# Nanobody substitutions against a xylose isomerase-like TIM barrel protein

The target is a xylose isomerase-like TIM barrel domain-containing protein.

Target sequence: MGASHLCGVLYSQLTKYTGPASATARANSQRAIADLALAAKPLGVTICLEVVNRYETNLLNTAHQALEFIDGLGDAAGLVKVHLDTYHMNIEEESFTAPILACGDRLGYVHIGESNRGYLGRGTVDFDEVFDALKKLGYQGPITFESFSSEVVDPQLSSSLCVWRNLWHDSDDLARHAASFMRARL

Starting nanobody, numbered sequentially along the chain: EVQLVESGGGLVQPGGSLRLSCAASGFTVSDYFMAWFRQAPGKEREGVSGIIPGSGTAYYADSVKGRFTISSDNAKNTVYLQMNSLRPEDTAVYYCARFPGGRAGSSGGDVESYWGKGTLVTVSS

Folding the sequences together gives this model.
Amino acid sequence: MGASHLCGVLYSQLTKYTGPASATARANSQRAIADLALAAKPLGVTICLEVVNRYETNLLNTAHQALEFIDGLGDAAGLVKVHLDTYHMNIEEESFTAPILACGDRLGYVHIGESNRGYLGRGTVDFDEVFDALKKLGYQGPITFESFSSEVVDPQLSSSLCVWRNLWHDSDDLARHAASFMRARL
Amino acid sequence: EVQLVESGGGLVQPGGSLRLSCAASGFTVSDYFMAWFRQAPGKEREGVSGIIPGSGTAYYADSVKGRFTISSDNAKNTVYLQMNSLRPEDTAVYYCARFPGGRAGSSGGDVESYWGKGTLVTVSS
């Protein structure tokens, strides 16, 4: 009933690791996510695991990895969904269509981000493929340009994303552009 | 060493109020999803409320919505549960728990969940 989501890199530190995750670290993470999902269910909160690039985690870099991870959660597997982000997919996936369709009804959240995290359409992400895949899937969940609503995003996170240059000057214009861009493709 | 210490439980009459505290050490609460659970005699443990202290986003089970308020004091590394209009069915041991907090909350922490020892709340005439 409730449309509340808890999304993010809930399964590891958000950091650049120096090596692959151990089997023990993976198992510990699965146990923690299963515990969280079971705990969150009576609160009406859907757990979505955000798939991020290799420089931000060593555990879930592709939709396939996320689905395998979720399949290992036992009774909690049905309570956990995948959160895809086009900025990260542009680094890690060979296409947008296959991973989106593979998630199926387990796709729980989508972030729309450009390759340089600037204005949509002014980078290398193939948004026509992205939105065509979402339509083909019949995806009805959240699709957001900014994961940075003031209620969701810690200001320290913006700093940790290493945005060292000014990609835009007017946040209202950026938001209006993103909304128009996405509406034209829904 | 990660520790969660609950306090503020006690005996209260129906309609009364209590404020539970969860003092955290060994980690920064604003990096995590913090939650309160309760376990009544003869029942399974159930989620009551949760908060992402970094953003202030709060969640409530339907049975407590409008009566309970979760909050945090990040400077004191403490999470609170204000319980108003208490009913006999709120009688339980209340536990504080820490879970991974997503992108905003996971920058320096581990992924393991941790539970406090609990504090008893009894609502009785």

All structures and effects on binding here are computed, so they are plausible estimates rather than measurements.

## The binder's CDR3 and CDR1 loops

Q: Does Ser107 to Pro, in CDR3, strengthen or weaken the complex with the target?

A: It is predicted to do neither. Ser107 only grazes target Leu14, and proline makes no lasting contact, so little is at stake. Binder Arg103 gains a salt bridge to target Glu146 without evident benefit. The starting design remains the parent, the best design so far.

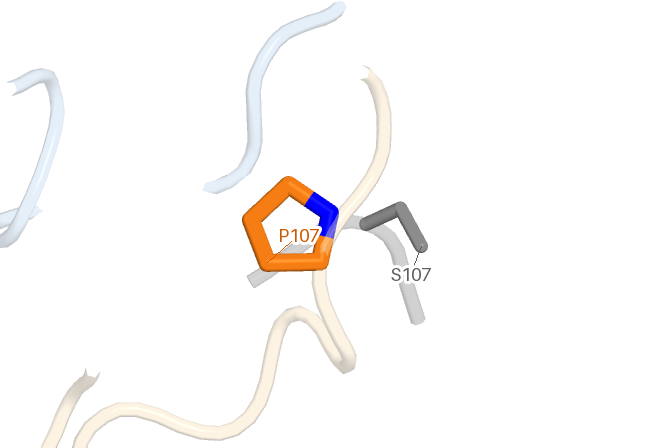
Ser107 to Pro, with the old side chain gray and the new one orange; target residues, blue in close-ups, are too distant to appear here. Here and below, any dashes link polar atoms that lie close in one sampled model; the text follows the consensus of the predictions, so the two can differ.

Q: How does Ala104 to Arg, in CDR3, look for binding?

A: Poor; predicted binding deteriorates. Alanine just brushes target Leu157. Arginine lies against target Leu14 and Ser160, forms a salt bridge with Glu56 and hydrogen-bonds to the Ser160 backbone. The binder also shifts, so accommodating the long side chain may cost more than these contacts return.

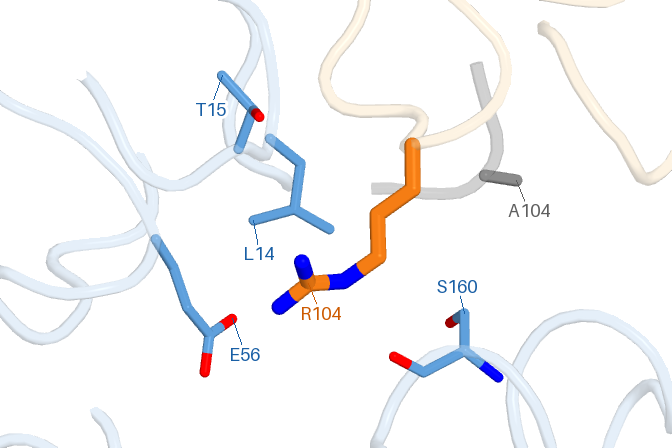
Ala104 to Arg, with target Leu14, Thr15, Glu56 and Ser160.

Q: Is the effect of Phe33 to Lys, in CDR1, on affinity positive, negative, or null?

A: Strongly negative, in the prediction. Phe33 rests on target Leu6, Leu36 and Leu43, and the mutant cannot be placed on the target with confidence. This hydrophobic patch probably suits an aromatic ring much better than a charged amine.

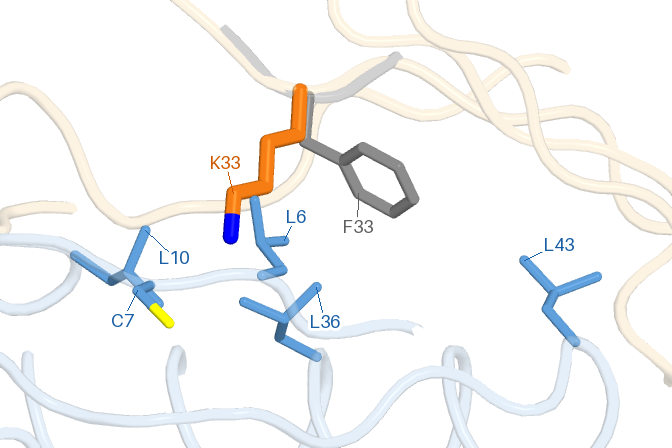
Phe33 to Lys, overlaid on the parent's pose, with target Leu6, Cys7, Leu10, Leu36 and Leu43.

Q: What's the binding verdict on Phe99 to Leu, in CDR3?

A: Favorable: stronger predicted binding, and this mutant becomes the parent. Leucine keeps the packing against target Asp35 and Leu36 but gives up Ala39. The binder shifts: its Ala61 meets target Pro42, its Pro100 meets Ile33, and its Glu112 hydrogen-bonds to Asn28. Binder Phe33 and Ile52 lose their packing on target Leu6. The smaller side chain may let the nanobody settle better against the target's helix.

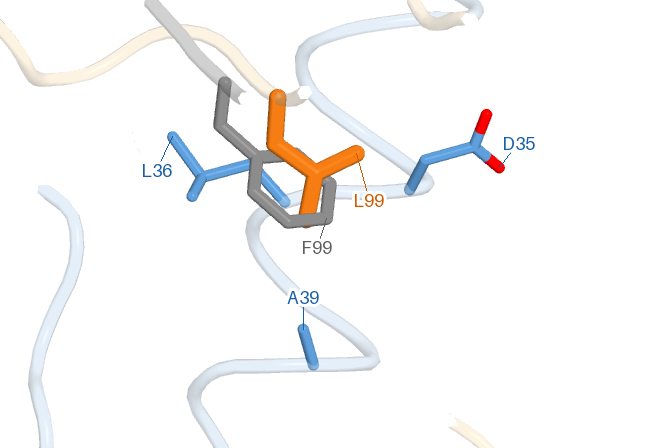
Phe99 to Leu, with target Asp35, Leu36 and Ala39.

Q: Consider Ala104 to Arg on the Leu99 parent. Does it raise, lower, or preserve binding to the target?

A: It lowers predicted binding again. Alanine has no stable contact here, while arginine reaches target Leu14, and binder Phe33 recovers target Leu6. However, binder Pro100 leaves target Leu10, binder Ser113 leaves Ala32, and the binder's Gly109 backbone loses its hydrogen bond to Gln13. Arginine seems to disturb the rest of CDR3.

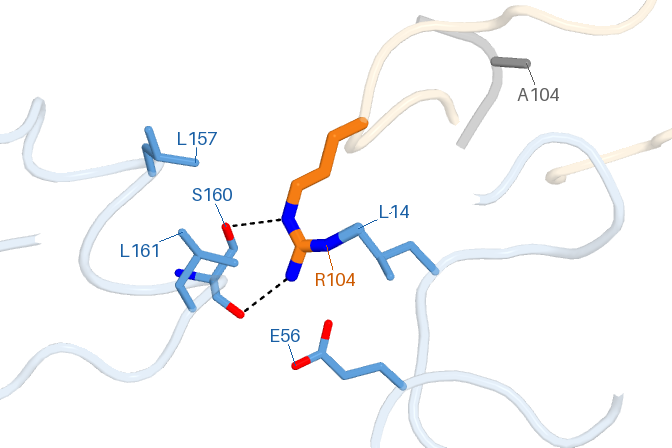
Ala104 to Arg, with target Leu14, Glu56, Leu157, Ser160 and Leu161.

## The binder's CDR2 and CDR3 loops

Q: Does Ile52 to Tyr, in CDR2, strengthen or weaken the complex?

A: It greatly weakens the modelled complex. Isoleucine scarcely reaches target Leu6, whereas tyrosine packs against it. That closer contact does not explain the loss, though the ring may be too bulky for this spot.

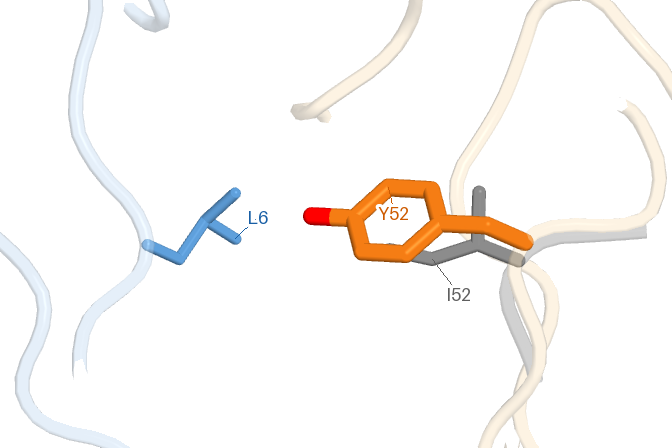
Ile52 to Tyr, with target Leu6.

Q: How does Asp110 to Val, in CDR3, look for binding?

A: Poor; binding is expected to deteriorate. Aspartate sits against target Ala25, while valine holds no steady contact. Binder Ser113 also loses its packing on target Ala32, and binder Trp115 its hydrogen bond to Asp35. A branched, hydrophobic residue may alter how the loop lies.

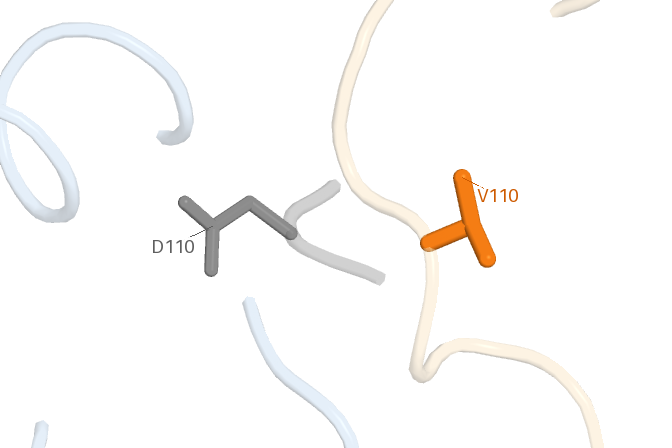
Asp110 to Val, with no target residue near enough to show.

Q: Is the effect of Leu99 to Pro, in CDR3, on affinity positive, negative, or null?

A: The computed effect is sharply negative. Leucine packs against target Asp35 and Leu36, and with proline no reliable pose emerges. Proline has a shorter reach and restricts the backbone, either of which could unseat the start of CDR3.

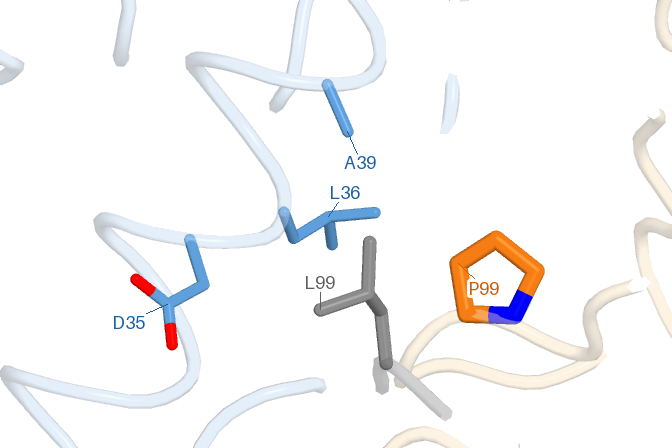
Leu99 to Pro, with target Asp35, Leu36 and Ala39.

Q: What's the binding verdict on Gly50 to Ser, in CDR2?

A: Unfavorable: much weaker predicted binding. Gly50 lightly touches target Leu43, and the mutant's placement is uncertain. There may be no room for even a small polar side chain beside that leucine.

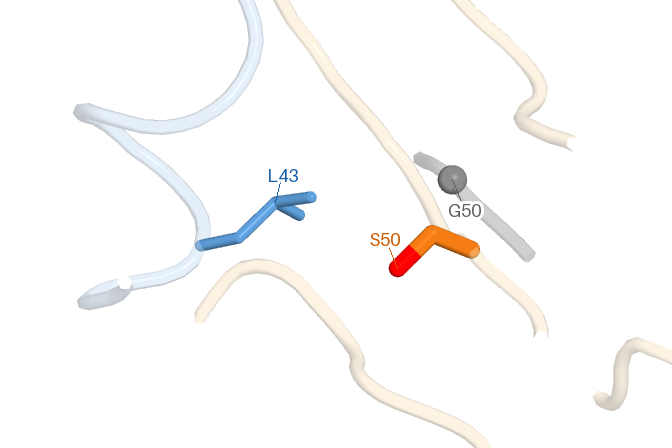
Gly50 to Ser, with target Leu43.

Q: Consider Tyr59 to Phe, in CDR2. Does it raise, lower, or preserve binding?

A: It lowers predicted binding severely. Tyr59 lies against target Leu43 and Val45. Phenylalanine keeps the ring, yet the mutant finds no dependable pose. The hydroxyl therefore appears important, although the packing contacts do not reveal why.

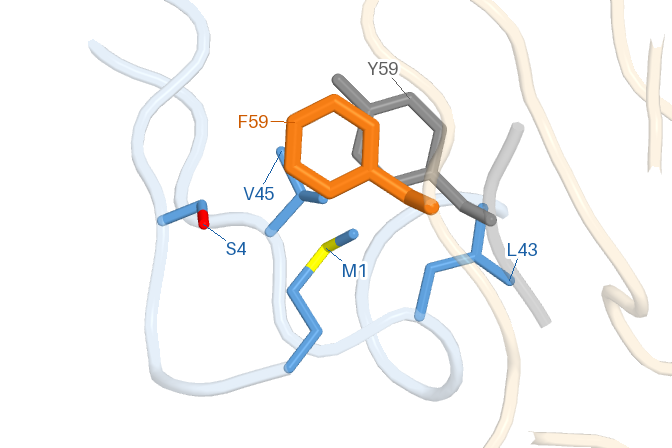
Tyr59 to Phe, with target Met1, Ser4, Leu43 and Val45.

Q: Does Ser113 to His, in CDR3, strengthen or weaken the complex?

A: It is predicted to weaken it greatly. Serine fits against target Ala32 and Asp35 and hydrogen-bonds to the latter, while the mutant has no convincing bound arrangement. Histidine's ring is probably too large for so close an approach to the helix.

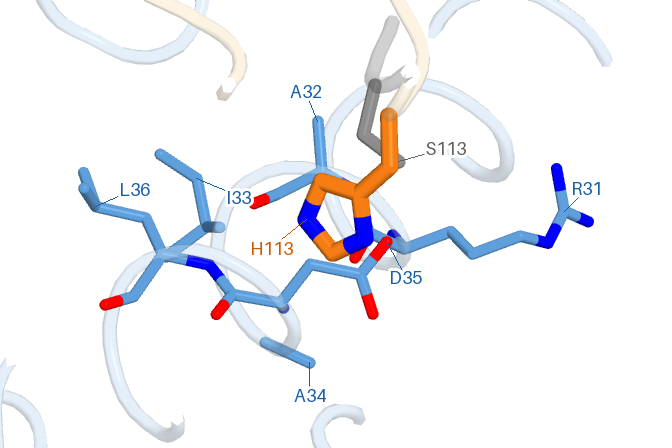
Ser113 to His, overlaid on the parent's pose, with target Arg31 through Leu36.

## Along CDR3 and across to CDR1

Q: How does Arg103 to Ser, in CDR3, look for binding?

A: Promising: predicted binding improves, and this mutant, which keeps Leu99, becomes the parent. In the starting design, Arg103 touches target Leu14 and pairs with Glu50, close to the like charge of target Arg117. In the Leu99 parent it has no stable contact, and serine makes none either.

Elsewhere, binder Gly105 gains a backbone-to-backbone hydrogen bond with target Leu14, while binder Trp115 loses its bond to Asp35. Removing a long, unpaired charged side chain may help the loop lie against the target.

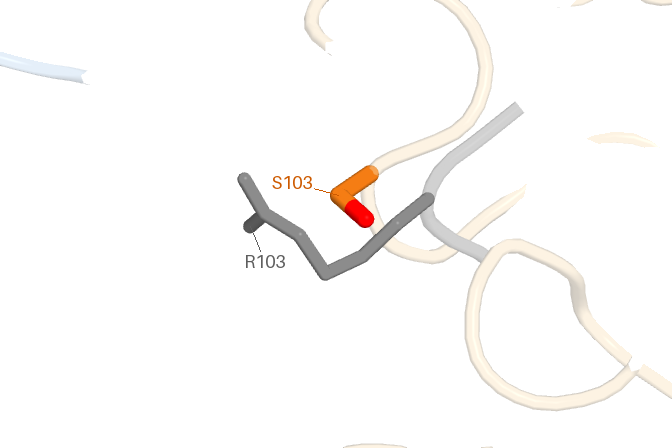
Arg103 to Ser, with no target residue close enough to draw.

Q: Is the effect of Asp110 to Ser, in CDR3, on affinity positive, negative, or null?

A: About null, as modelled, so the parent stays. Aspartate now only skims target Gln13, serine has no lasting contact, and binder Trp115 regains its hydrogen bond to target Asp35. The charge appears dispensable here. Valine's earlier cost may reflect its shape or hydrophobicity, though that mutant has a different parent.

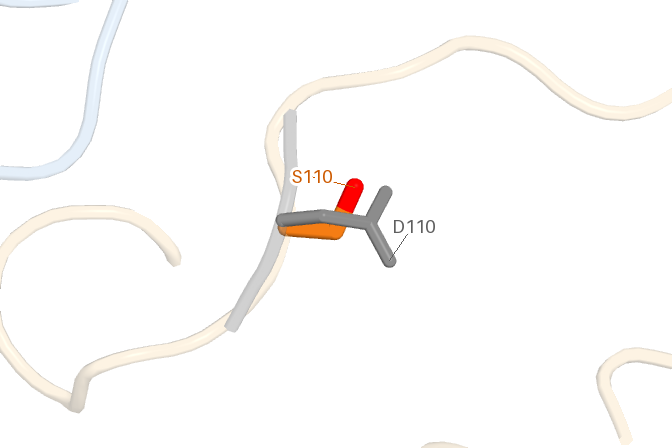
Asp110 to Ser, with no target residue in drawing range.

Q: What's the binding verdict on Leu99 to Val, in CDR3?

A: Unfavorable: far weaker computed binding. Valine retains target Leu36 but not Asp35, and the binder moves. Binder Phe33 loses target Leu36, binder Pro100 loses Ala32, and binder Gly105 loses its backbone bond to Leu14. Taken with phenylalanine and proline, this suggests that the position needs leucine's length and shape as well as its hydrophobicity.

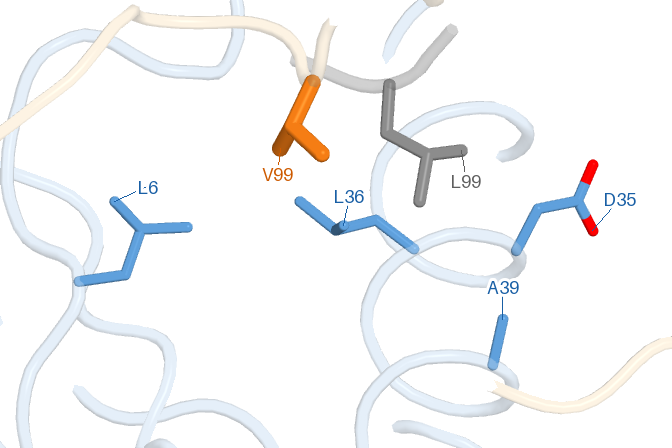
Leu99 to Val, with target Leu6, Asp35, Leu36 and Ala39.

Q: Consider Phe33 to Ala, in CDR1. Does it raise, lower, or preserve binding?

A: It lowers expected binding steeply. In this parent the ring again spans target Leu6, Leu36 and Leu43, and without it no trustworthy pose is found. Alanine adds no charge, so lost hydrophobic bulk could account for both this result and that of lysine.

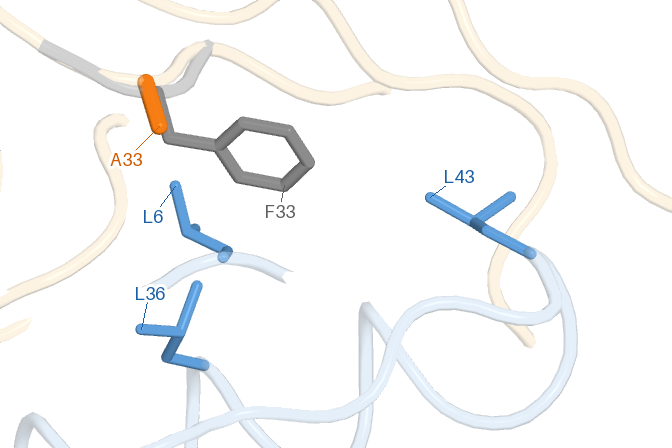
Phe33 to Ala, overlaid on the parent's pose, with target Leu6, Leu36 and Leu43.

## CDR3 beside the target's loop

Q: Does Ser106 to Ala strengthen or weaken the complex?

A: Neither, in the prediction, and the parent is kept. Serine rests against target Leu14, while alanine only brushes Leu14 and Ser160. The hydroxyl and the closer packing both seem to contribute little.

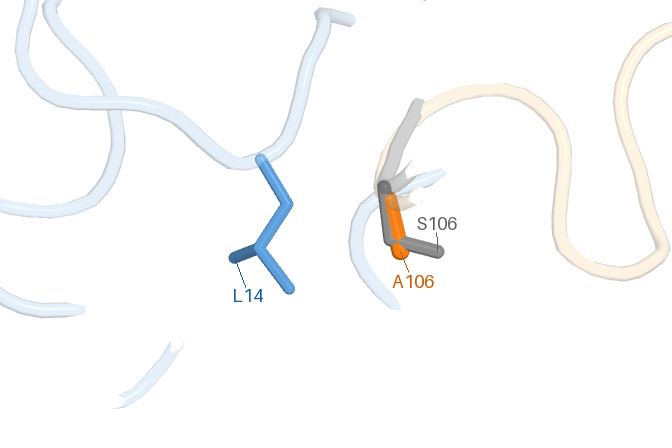
Ser106 to Ala, with target Leu14.

Q: How does Gly108 to Thr look for binding?

A: Unremarkable, with predicted binding about unchanged, so it is not carried forward. Glycine's backbone hydrogen bond to target Gln13 gives way to a glancing contact, and binder Gly105 loses its bond to Leu14. Binder Val111 gains packing on target Ser29, and binder Trp115 a hydrogen bond to Asp35. These gains and losses may cancel.

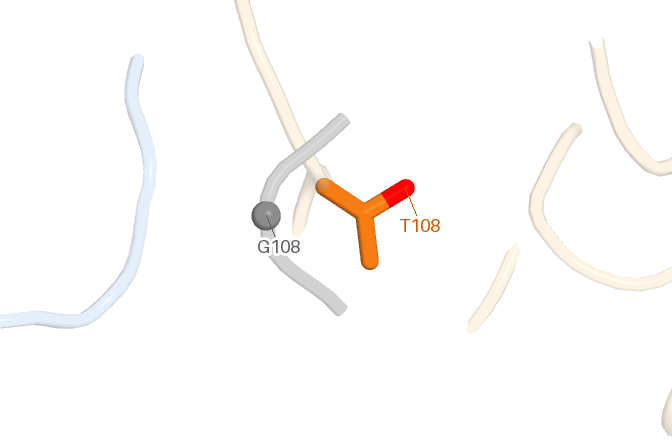
Gly108 to Thr, with no target residue near enough to appear.

## The whole interface

The best design carries Phe99 to Leu and Arg103 to Ser. It is predicted to bind far better than the starting nanobody, and its interface is modelled with confidence.

Final sequence: EVQLVESGGGLVQPGGSLRLSCAASGFTVSDYFMAWFRQAPGKEREGVSGIIPGSGTAYYADSVKGRFTISSDNAKNTVYLQMNSLRPEDTAVYYCARLPGGSAGSSGGDVESYWGKGTLVTVSS

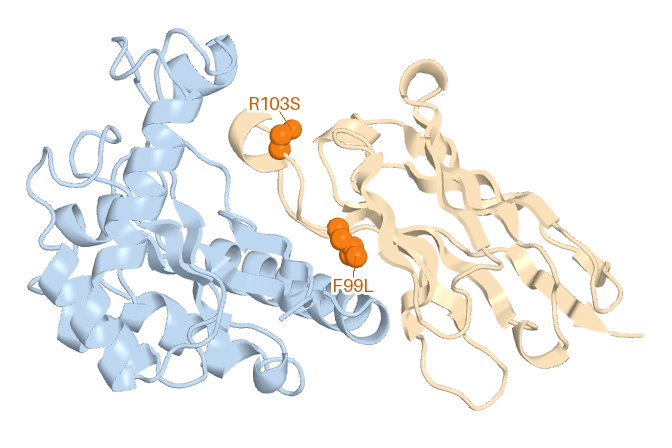
The final complex, with the target pale blue, the binder pale orange, and the substituted Leu99 and Ser103 side chains as orange spheres.

The predictions favor a binder that covers the target's hydrophobic patch with aromatic rings: Phe33 on target Leu6, Leu36 and Leu43, and Tyr59, hydroxyl included, on Leu43 and Val45. Along the target's helix, they favor leucine at binder position 99, against Asp35 and Leu36, and a small hydrogen-bonding serine at 113, facing Asp35. Binder Phe37, Ala61, Pro100, Val111, Glu112 and Trp115 also touch the target, but no mutant tests them.

Near target Gln13 and Leu14, the predictions favor small side chains over arginine at binder positions 103 and 104, with the nearby CDR3 backbone supplying hydrogen bonds. Positions 106, 107, 108 and 110 each tolerate a modest substitution, although valine at 110 is disfavored.

The changes to avoid, by these predictions, are removing the ring at 33 or the hydroxyl at 59, placing valine or proline at 99, and adding bulk at 50, 52 or 113. In these models, side chains that fit the available space serve the binder better than larger ones that simply add contacts.